Side-chain replacements in a minibinder against a DUF6915 domain-containing protein

The surface that this minibinder covers on its target, a DUF6915 domain-containing protein from Alphaproteobacteria, is built from helices, short strands and adjoining loops. It mixes tryptophans and aliphatic side chains with charged arginines and glutamates. All structures and binding effects described here are computed predictions, and experiments might show something different.

Target sequence: MAHPYHHALSSVKKWGGTVDDYQAIHAWYDSSKAHSADFRHRAMFHHAAGIWQSEAIFGSTITLSTGRIIPTRWVGEQHVREDLGLIPSFTDWVKTIRPEPWMGRTEKIEALADPHLAPPVLEVR

Starting binder, 67 residues: GERDIEYVVIFKDKDGNPIAVDYSEYYEEELPYPSSSFYSEEKAKEFIRFMKKLYPDVKYEIKRFER

The two are predicted to dock like this:
Amino acid sequence: MAHPYHHALSSVKKWGGTVDDYQAIHAWYDSSKAHSADFRHRAMFHHAAGIWQSEAIFGSTITLSTGRIIPTRWVGEQHVREDLGLIPSFTDWVKTIRPEPWMGRTEKIEALADPHLAPPVLEVR
Amino acid sequence: GERDIEYVVIFKDKDGNPIAVDYSEYYEEELPYPSSSFYSEEKAKEFIRFMKKLYPDVKYEIKRFER
């Protein structure tokens, strides 16, 4: 309730409409909480690939109760940015995962990014 | 915030239905993260040219949105 609702209120401030216009999208991003109790649940959907996935589920655009049409990706970008301060790639999330035997084929993984090297920050030129 | 025009690329199948296309691992030099949304129509067109190399059968449309 509190977390998706907080994001939905923020969406209303940005684009108008009501909480109900946004609630399902924000709840979808946070549905990964069912699988992990800590911050790592966000690895499931809180990234650019998750934003792309939300378009497959909710359509390329949404129509608000006001009649306004906005891109679905705006809502996902808002959600992820509010939680993380940036929009990582899926690769950004997983590149520091240590290989484990159950992952299979782990001998082919290049050395994971050195933990002392920051994850790639998307460059703005 | 500030009022801006945003150009969003919409992906469609051969029948004109909106579809999802994976742009999440594509990095544009000007953007801080992968995006199918741009602040100029020219940048949206550049994105489409690149994406057509990956997904030549996808139909691309640019829609203009005011924030």

Each round makes several replacements together in the reference, meaning the best design so far. Residues of the target are always identified as such, and all others belong to the binder.

Round 1 combines the loop replacements V21M, Y23R, Y33D and R67L. Val21 makes a backbone hydrogen bond with target Trp52, Tyr23 lies against target Trp52 and Arg73, Tyr33 meets target Glu77, Arg81 and Ile87, and Arg67 rests on target Trp74. The predicted verdict is an impaired binder. The variant cannot be placed reliably. Exchanging two aromatic rings for charges may cost packing and bring repulsion from target Arg73 and Glu77.

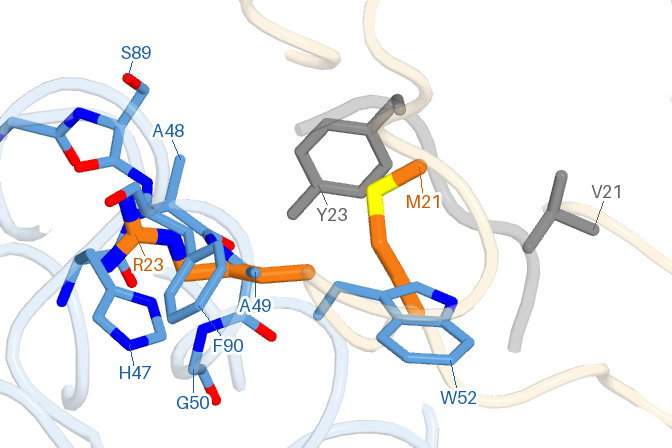
Y23R and V21M overlaid on the earlier pose near target Ala48, Ala49 and Trp52, with old side chains gray, new ones orange and target residues blue. Throughout, dashed lines are the polar contacts of just the one model drawn; some don't hold up in repeat predictions, and the text doesn't count them.

Round 2 makes P32G, Y33H, P34M and E42K in the starting design. Tyr33 has the contacts just described, Pro34 touches target Ala48, and loop Pro32 and helical Glu42 have no lasting partner. Relative to the reference, the predicted interaction is stronger, and the variant takes its place. In a shifted pose, His33 preserves the tyrosine's contacts, while Met34 reaches target Ser89 as well as Ala48. Methionine's longer reach may help, though its contribution is not isolated.

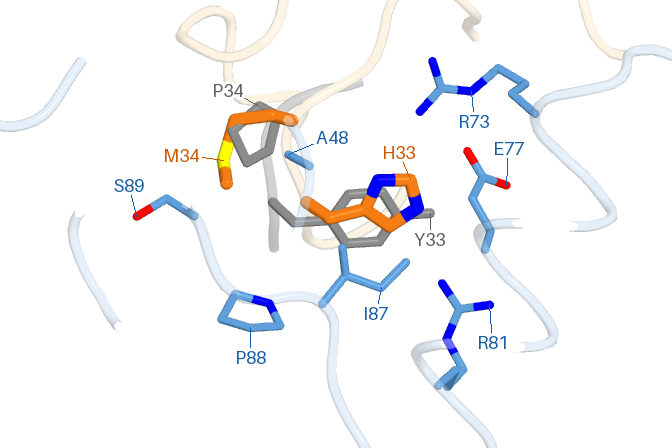
Y33H and P34M with target Ala48, Glu77, Arg81, Ile87 and Ser89.

Round 3 pairs V21D with E66G. Val21 now only grazes target Trp52, and Glu66, in the second strand, forms a backbone hydrogen bond with target Arg68. The variant is expected to bind far less avidly than the reference. No dependable pose emerges. A carboxylate may be unwelcome near target Trp52 and Glu55, and glycine may loosen the strand.

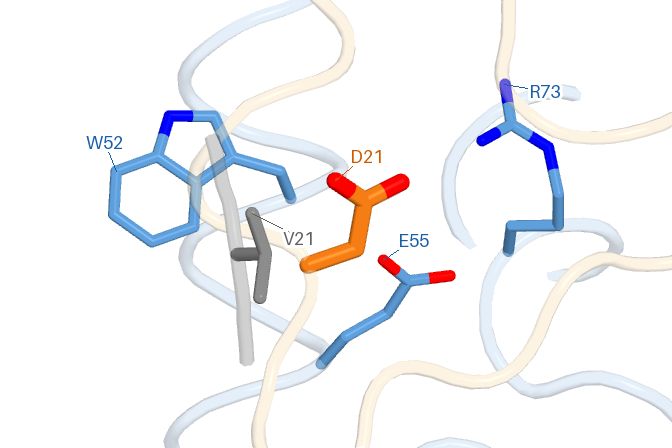
V21D overlaid on the earlier pose beside target Trp52, Glu55 and Arg73.

Round 4 introduces R3H in a loop and L54K in the helix, where neither original residue steadily touches the target. In the model, the pair strongly favors complex formation, and both are carried forward. Lys54 lies against target Ala118 and the binder repositions: Val8 meets target Arg73, Ile19 meets target Val121, and the backbones of Ala20 and target Leu122 form a hydrogen bond. Some contacts lapse, including the bond from Glu6 to target Trp74. Lysine can pack through its methylenes while keeping its charge in water, which may help engage the target's C-terminal segment.

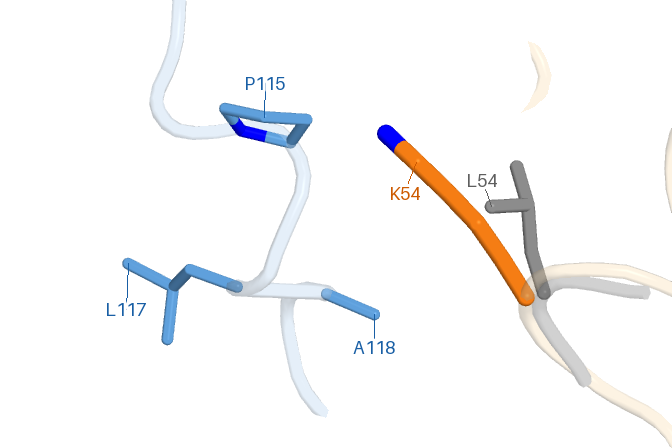
L54K near target Pro115, Leu117 and Ala118, with the old binder overlaid on the new pose.

Round 5 brings V21T, S24Q, K54S and E66Q. Val21 contacts target Val121, loop Ser24 sits against target Ala48 and Ala49, Lys54 touches target Ala118, and Glu66 retains its bond with target Arg68. The computed binding outcome, against the reference, is a large loss. With the variant's placement uncertain, plausible causes are crowding by glutamine at 24 and poorer nonpolar contact at 21 and 54.

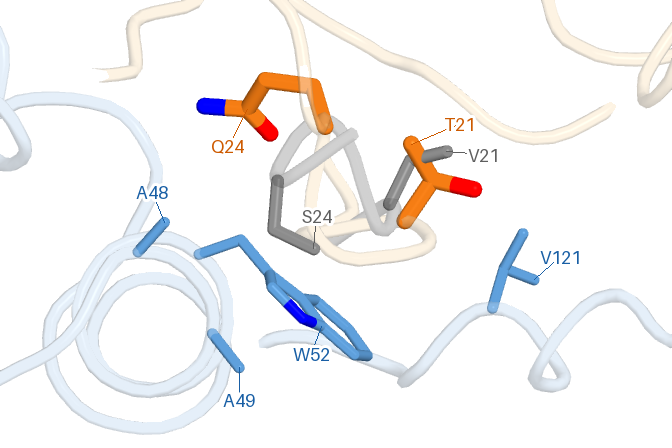
S24Q and V21T overlaid on the earlier pose with target Ala48, Ala49, Trp52 and Val121.

Round 6 tests R49E in the helix and K63L in the second strand, both at positions without a persistent target contact. The predicted verdict is a severely impaired binder. Leu63 just brushes target Thr61. Glu6 regains its bond to target Trp74, but Ala20, Val21 and Tyr23 lose their links to target Leu122, Val121 and Ile51, respectively. Contacts at the replaced positions do not explain the result.

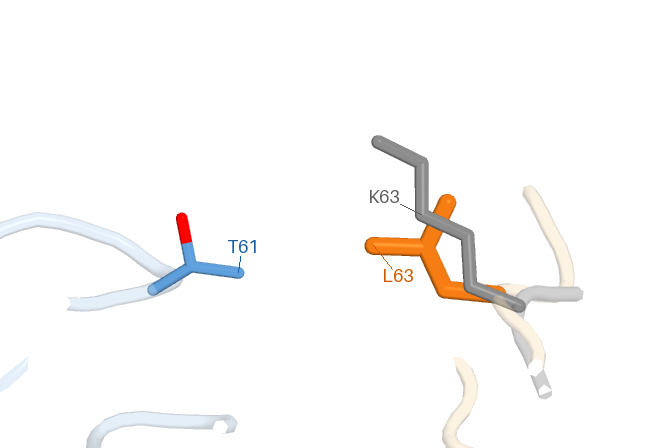
K63L beside target Thr61.

Round 7 alters neighbors in a loop with A20F and V21P. Ala20 lies against target Trp52, Glu55 and Ala56 while bonding to target Leu122, and Val21 touches target Val121. Relative to the reference, the modelled interaction is much weaker. Phe20 extends to target Gly59 and both new residues make backbone bonds with target Trp52, but their links to target Val121 and Leu122 disappear. The bulky ring or the rigid proline may force the accompanying change of pose.

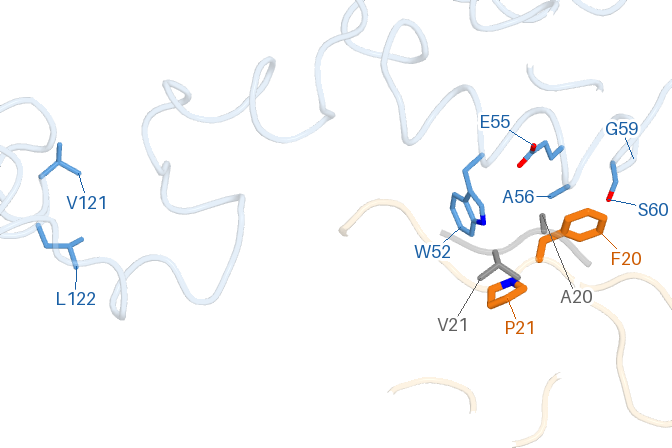
A20F and V21P with target Trp52, Glu55, Ala56, Gly59, Val121 and Leu122.

Round 8 places V9D and I10Q in the first strand, where Val9 has a backbone hydrogen bond with target Arg73 and Ile10 leans on target Ser60. The variant is predicted to bind far less avidly than the reference, and its position on the target is unresolved. Branched hydrophobic residues suit strands, so polar substitutes may weaken the binder's own sheet.

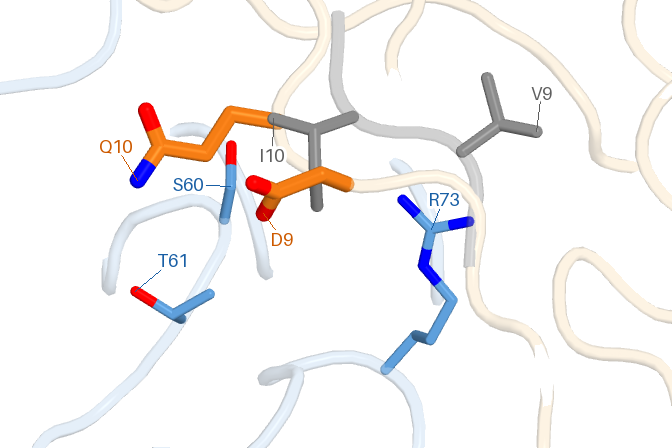
V9D and I10Q overlaid on the earlier pose near target Ser60, Thr61 and Arg73.

Round 9 combines I5T, A20T, S36G and V58I. Ile5, in the first strand, has no regular partner, and Ala20 sits as before. Among the other loop residues, Ser36 touches target Arg73 and hydrogen-bonds to target Glu77, while Val58 skims target Val121. The set is predicted to strongly disfavor complex formation. Thr20 retains only target Trp52, Gly36 has only a backbone bond with target Arg73, and the shifted binder loses contacts with target Pro119 and Val121. Branching at 20 and the missing hydroxyl at 36 could both contribute.

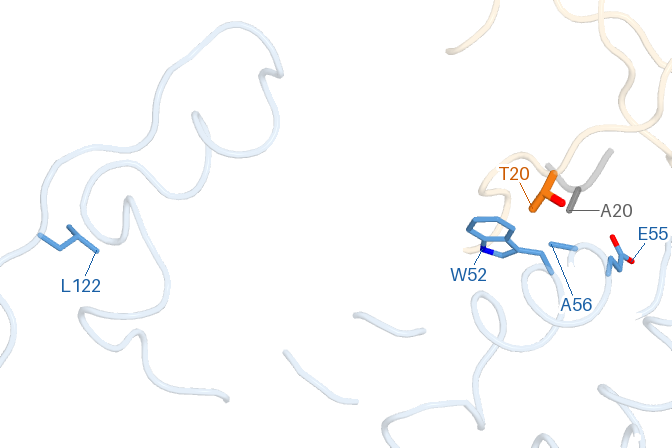
A20T with target Trp52, Glu55, Ala56 and Leu122.

Round 10 makes A20P and E28S. Ala20 still bridges target Trp52, Glu55, Ala56 and Leu122, and loop Glu28 touches and hydrogen-bonds to target Ser89. The predicted outcome against the reference is a gain, and this variant becomes the reference. Pro20 scarcely reaches target Trp52, and Ser28 has no stable contact. As the binder resettles, Glu6 bonds to target Trp74 and Val21 to target Trp52, while residues 8 to 10 give up contacts. Proline may stiffen the loop in a useful shape, but the local contacts alone do not account for the gain.

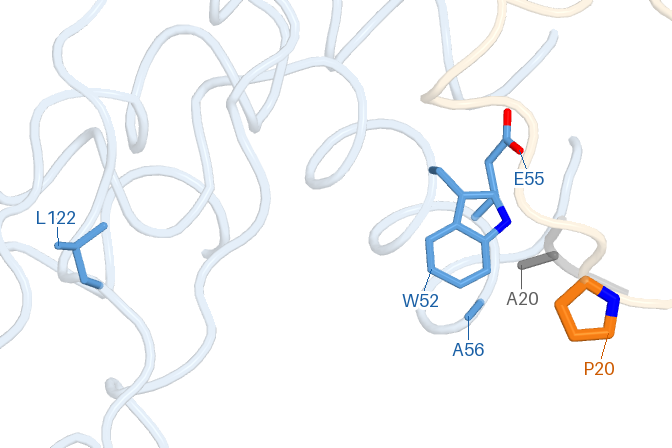
A20P with target Trp52, Glu55, Ala56 and Leu122.

Round 11 pairs D22N with F65I. Loop Asp22 rests on target Trp52, and Phe65, in the second strand, nestles among target Thr61, Ile69, Ile70, Pro71 and Trp74. The computed verdict is a greatly impaired binder, with no trustworthy pose. Isoleucine probably cannot cover this largely nonpolar patch as a phenyl ring does, although the lost charge at 22 may also matter.

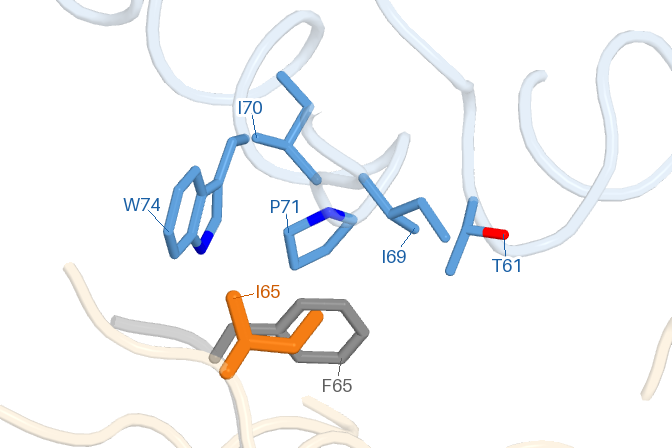
F65I with target Thr61, Ile69, Ile70, Pro71 and Trp74.

Round 12 tests D22Q and R67V, where Asp22 contacts target Trp52 and the terminal Arg67 lies on target Trp74. Relative to the reference, the predicted interaction is far weaker. Each new side chain hardly reaches its tryptophan, and in the altered pose Tyr23 and Ser24 also lose packing. Valine may be too short to replace arginine along an indole ring, and glutamine may support the loop less well than aspartate.

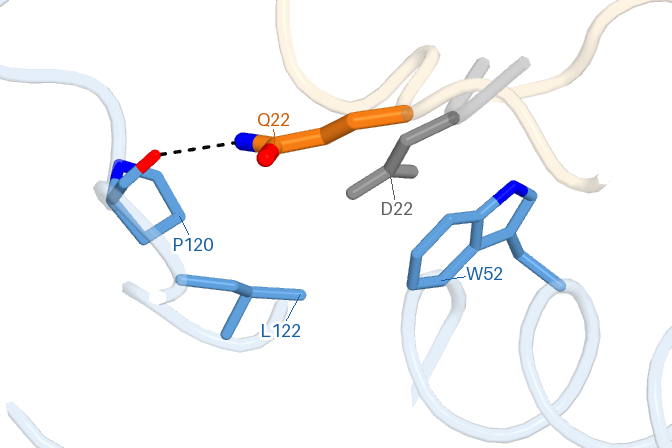
D22Q with target Trp52, Pro120 and Leu122.

Round 13 introduces I10Q and S37R. Ile10 is now in marginal contact with target Ser60, while loop Ser37 hydrogen-bonds to target Arg73. The variant is expected to bind much less avidly than the reference, and no arrangement of the complex is convincing. Arginine at 37 would plausibly crowd and repel target Arg73, but I10Q, shared with round 8, is also suspect.

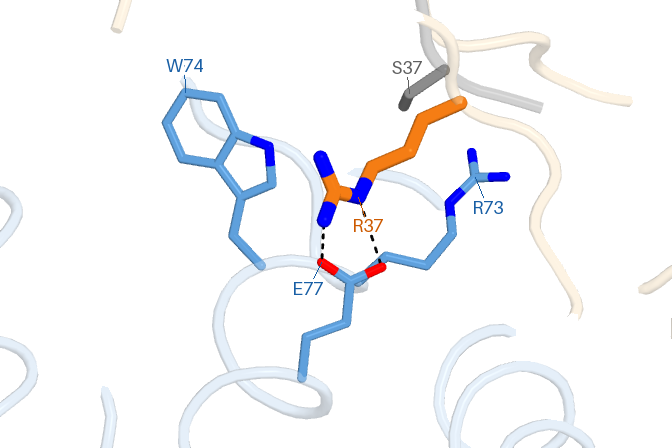
S37R with target Arg73, Trp74 and Glu77.

Round 14 combines V8L with F65I. Val8, in the first strand, touches target Pro71 in the patch that Phe65 covers. In the model, these replacements strongly disfavor complex formation. Leu8 keeps that contact, but Ile65 holds only target Pro71 and Trp74, and the displaced binder loses the bond from Ser36 to target Arg73. The reduced coverage supports the inference from round 11, although F65I is again not isolated.

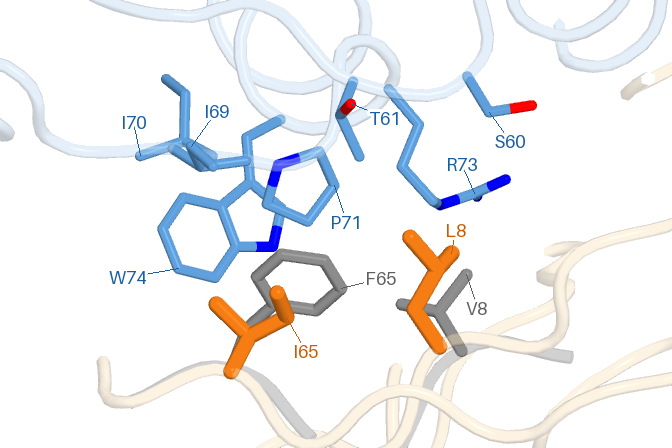
F65I and V8L with target Thr61, Ile69, Ile70, Pro71 and Trp74.

Round 15 makes V8I and P20F, with Val8 on target Pro71 and Pro20 at the edge of target Trp52. The predicted binding outcome, compared with the reference, is a heavy loss. Ile8 still meets target Pro71, and Phe20 reaches target Ala56. The pose changes, giving Tyr23 a bond to target Arg73 but parting Ser24 from target Ala48. As in round 7, a large ring at 20 may displace the loop, and extra bulk at 8 may also fit poorly.

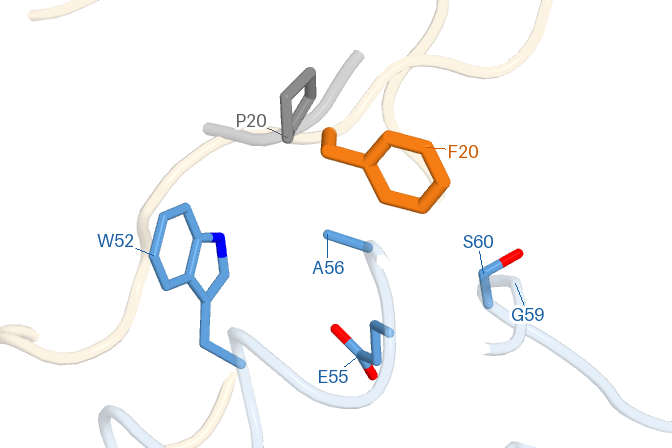
P20F with target Trp52, Glu55, Ala56, Gly59 and Ser60.

Round 16 pairs E25Q in a loop with R49E in the helix, and neither original residue has a steady target partner in the reference. The predicted verdict is an improved binder, and both replacements are kept. Neither new residue engages the target, and Met34 loses target Ser89, so the contacts offer no explanation. Since R49E also appears in round 6, that loss may reflect K63L or the different background.

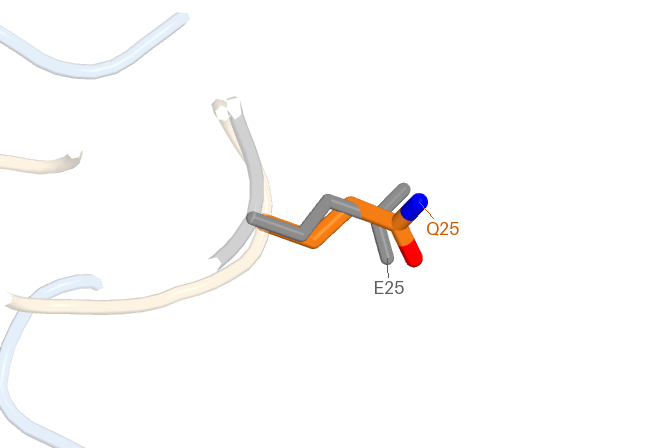
E25Q, with no target residue close enough to be drawn.

The round 16 design is the best overall, with a confidently modelled interface and far better predicted binding than the start. It carries R3H, A20P, E25Q, E28S, P32G, Y33H, P34M, E42K, R49E and L54K.

Final sequence: GEHDIEYVVIFKDKDGNPIPVDYSQYYSEELGHMSSSFYSEKKAKEFIEFMKKKYPDVKYEIKRFER

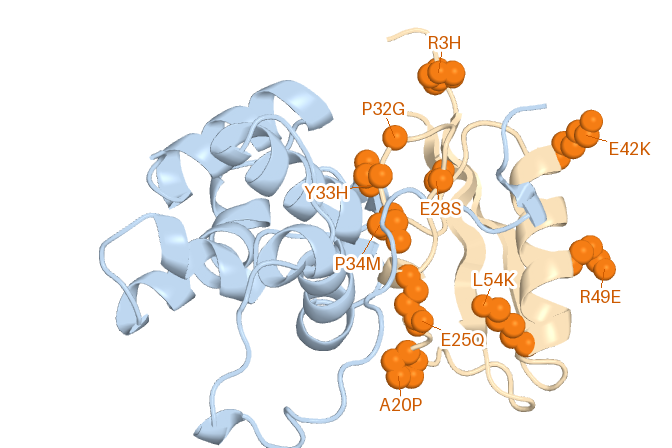
The final complex, with the target pale blue, the binder pale orange and side chains that differ from the start as orange spheres.

The predictions favor a binder that covers both target Trp52 and target Trp74. An aromatic ring at 65 spans the patch around target Pro71, Glu6 and a long Arg67 engage target Trp74, and Glu66 makes a backbone bond with target Arg68. Val21, Asp22 and an aromatic Tyr23 gather around target Trp52, with a small Ser24 against target Ala48 and Ala49. Small hydroxyl side chains at 36 and 37 bond to target Arg73, a ring at 33 lies on target Glu77 and Ile87, and Met34 reaches target Ala48 and Pro115. Phe38, Phe47 and Phe50 offer a hydrophobic face to target Val121 and Leu122, with Glu29 and Lys43 meeting target Glu123.

Because replacements always come in groups, preferences at single positions remain inferences. With that caution, the predictions favor keeping valine at 8 and 21, hydrophobic residues at 9 and 10, and proline or alanine at 20. They argue against a bulky ring at 20, amides at 22 or 24, aspartate at 33, shorter aliphatic residues at 65 or 67, and arginine at 23 or 37, where it would face target Arg73.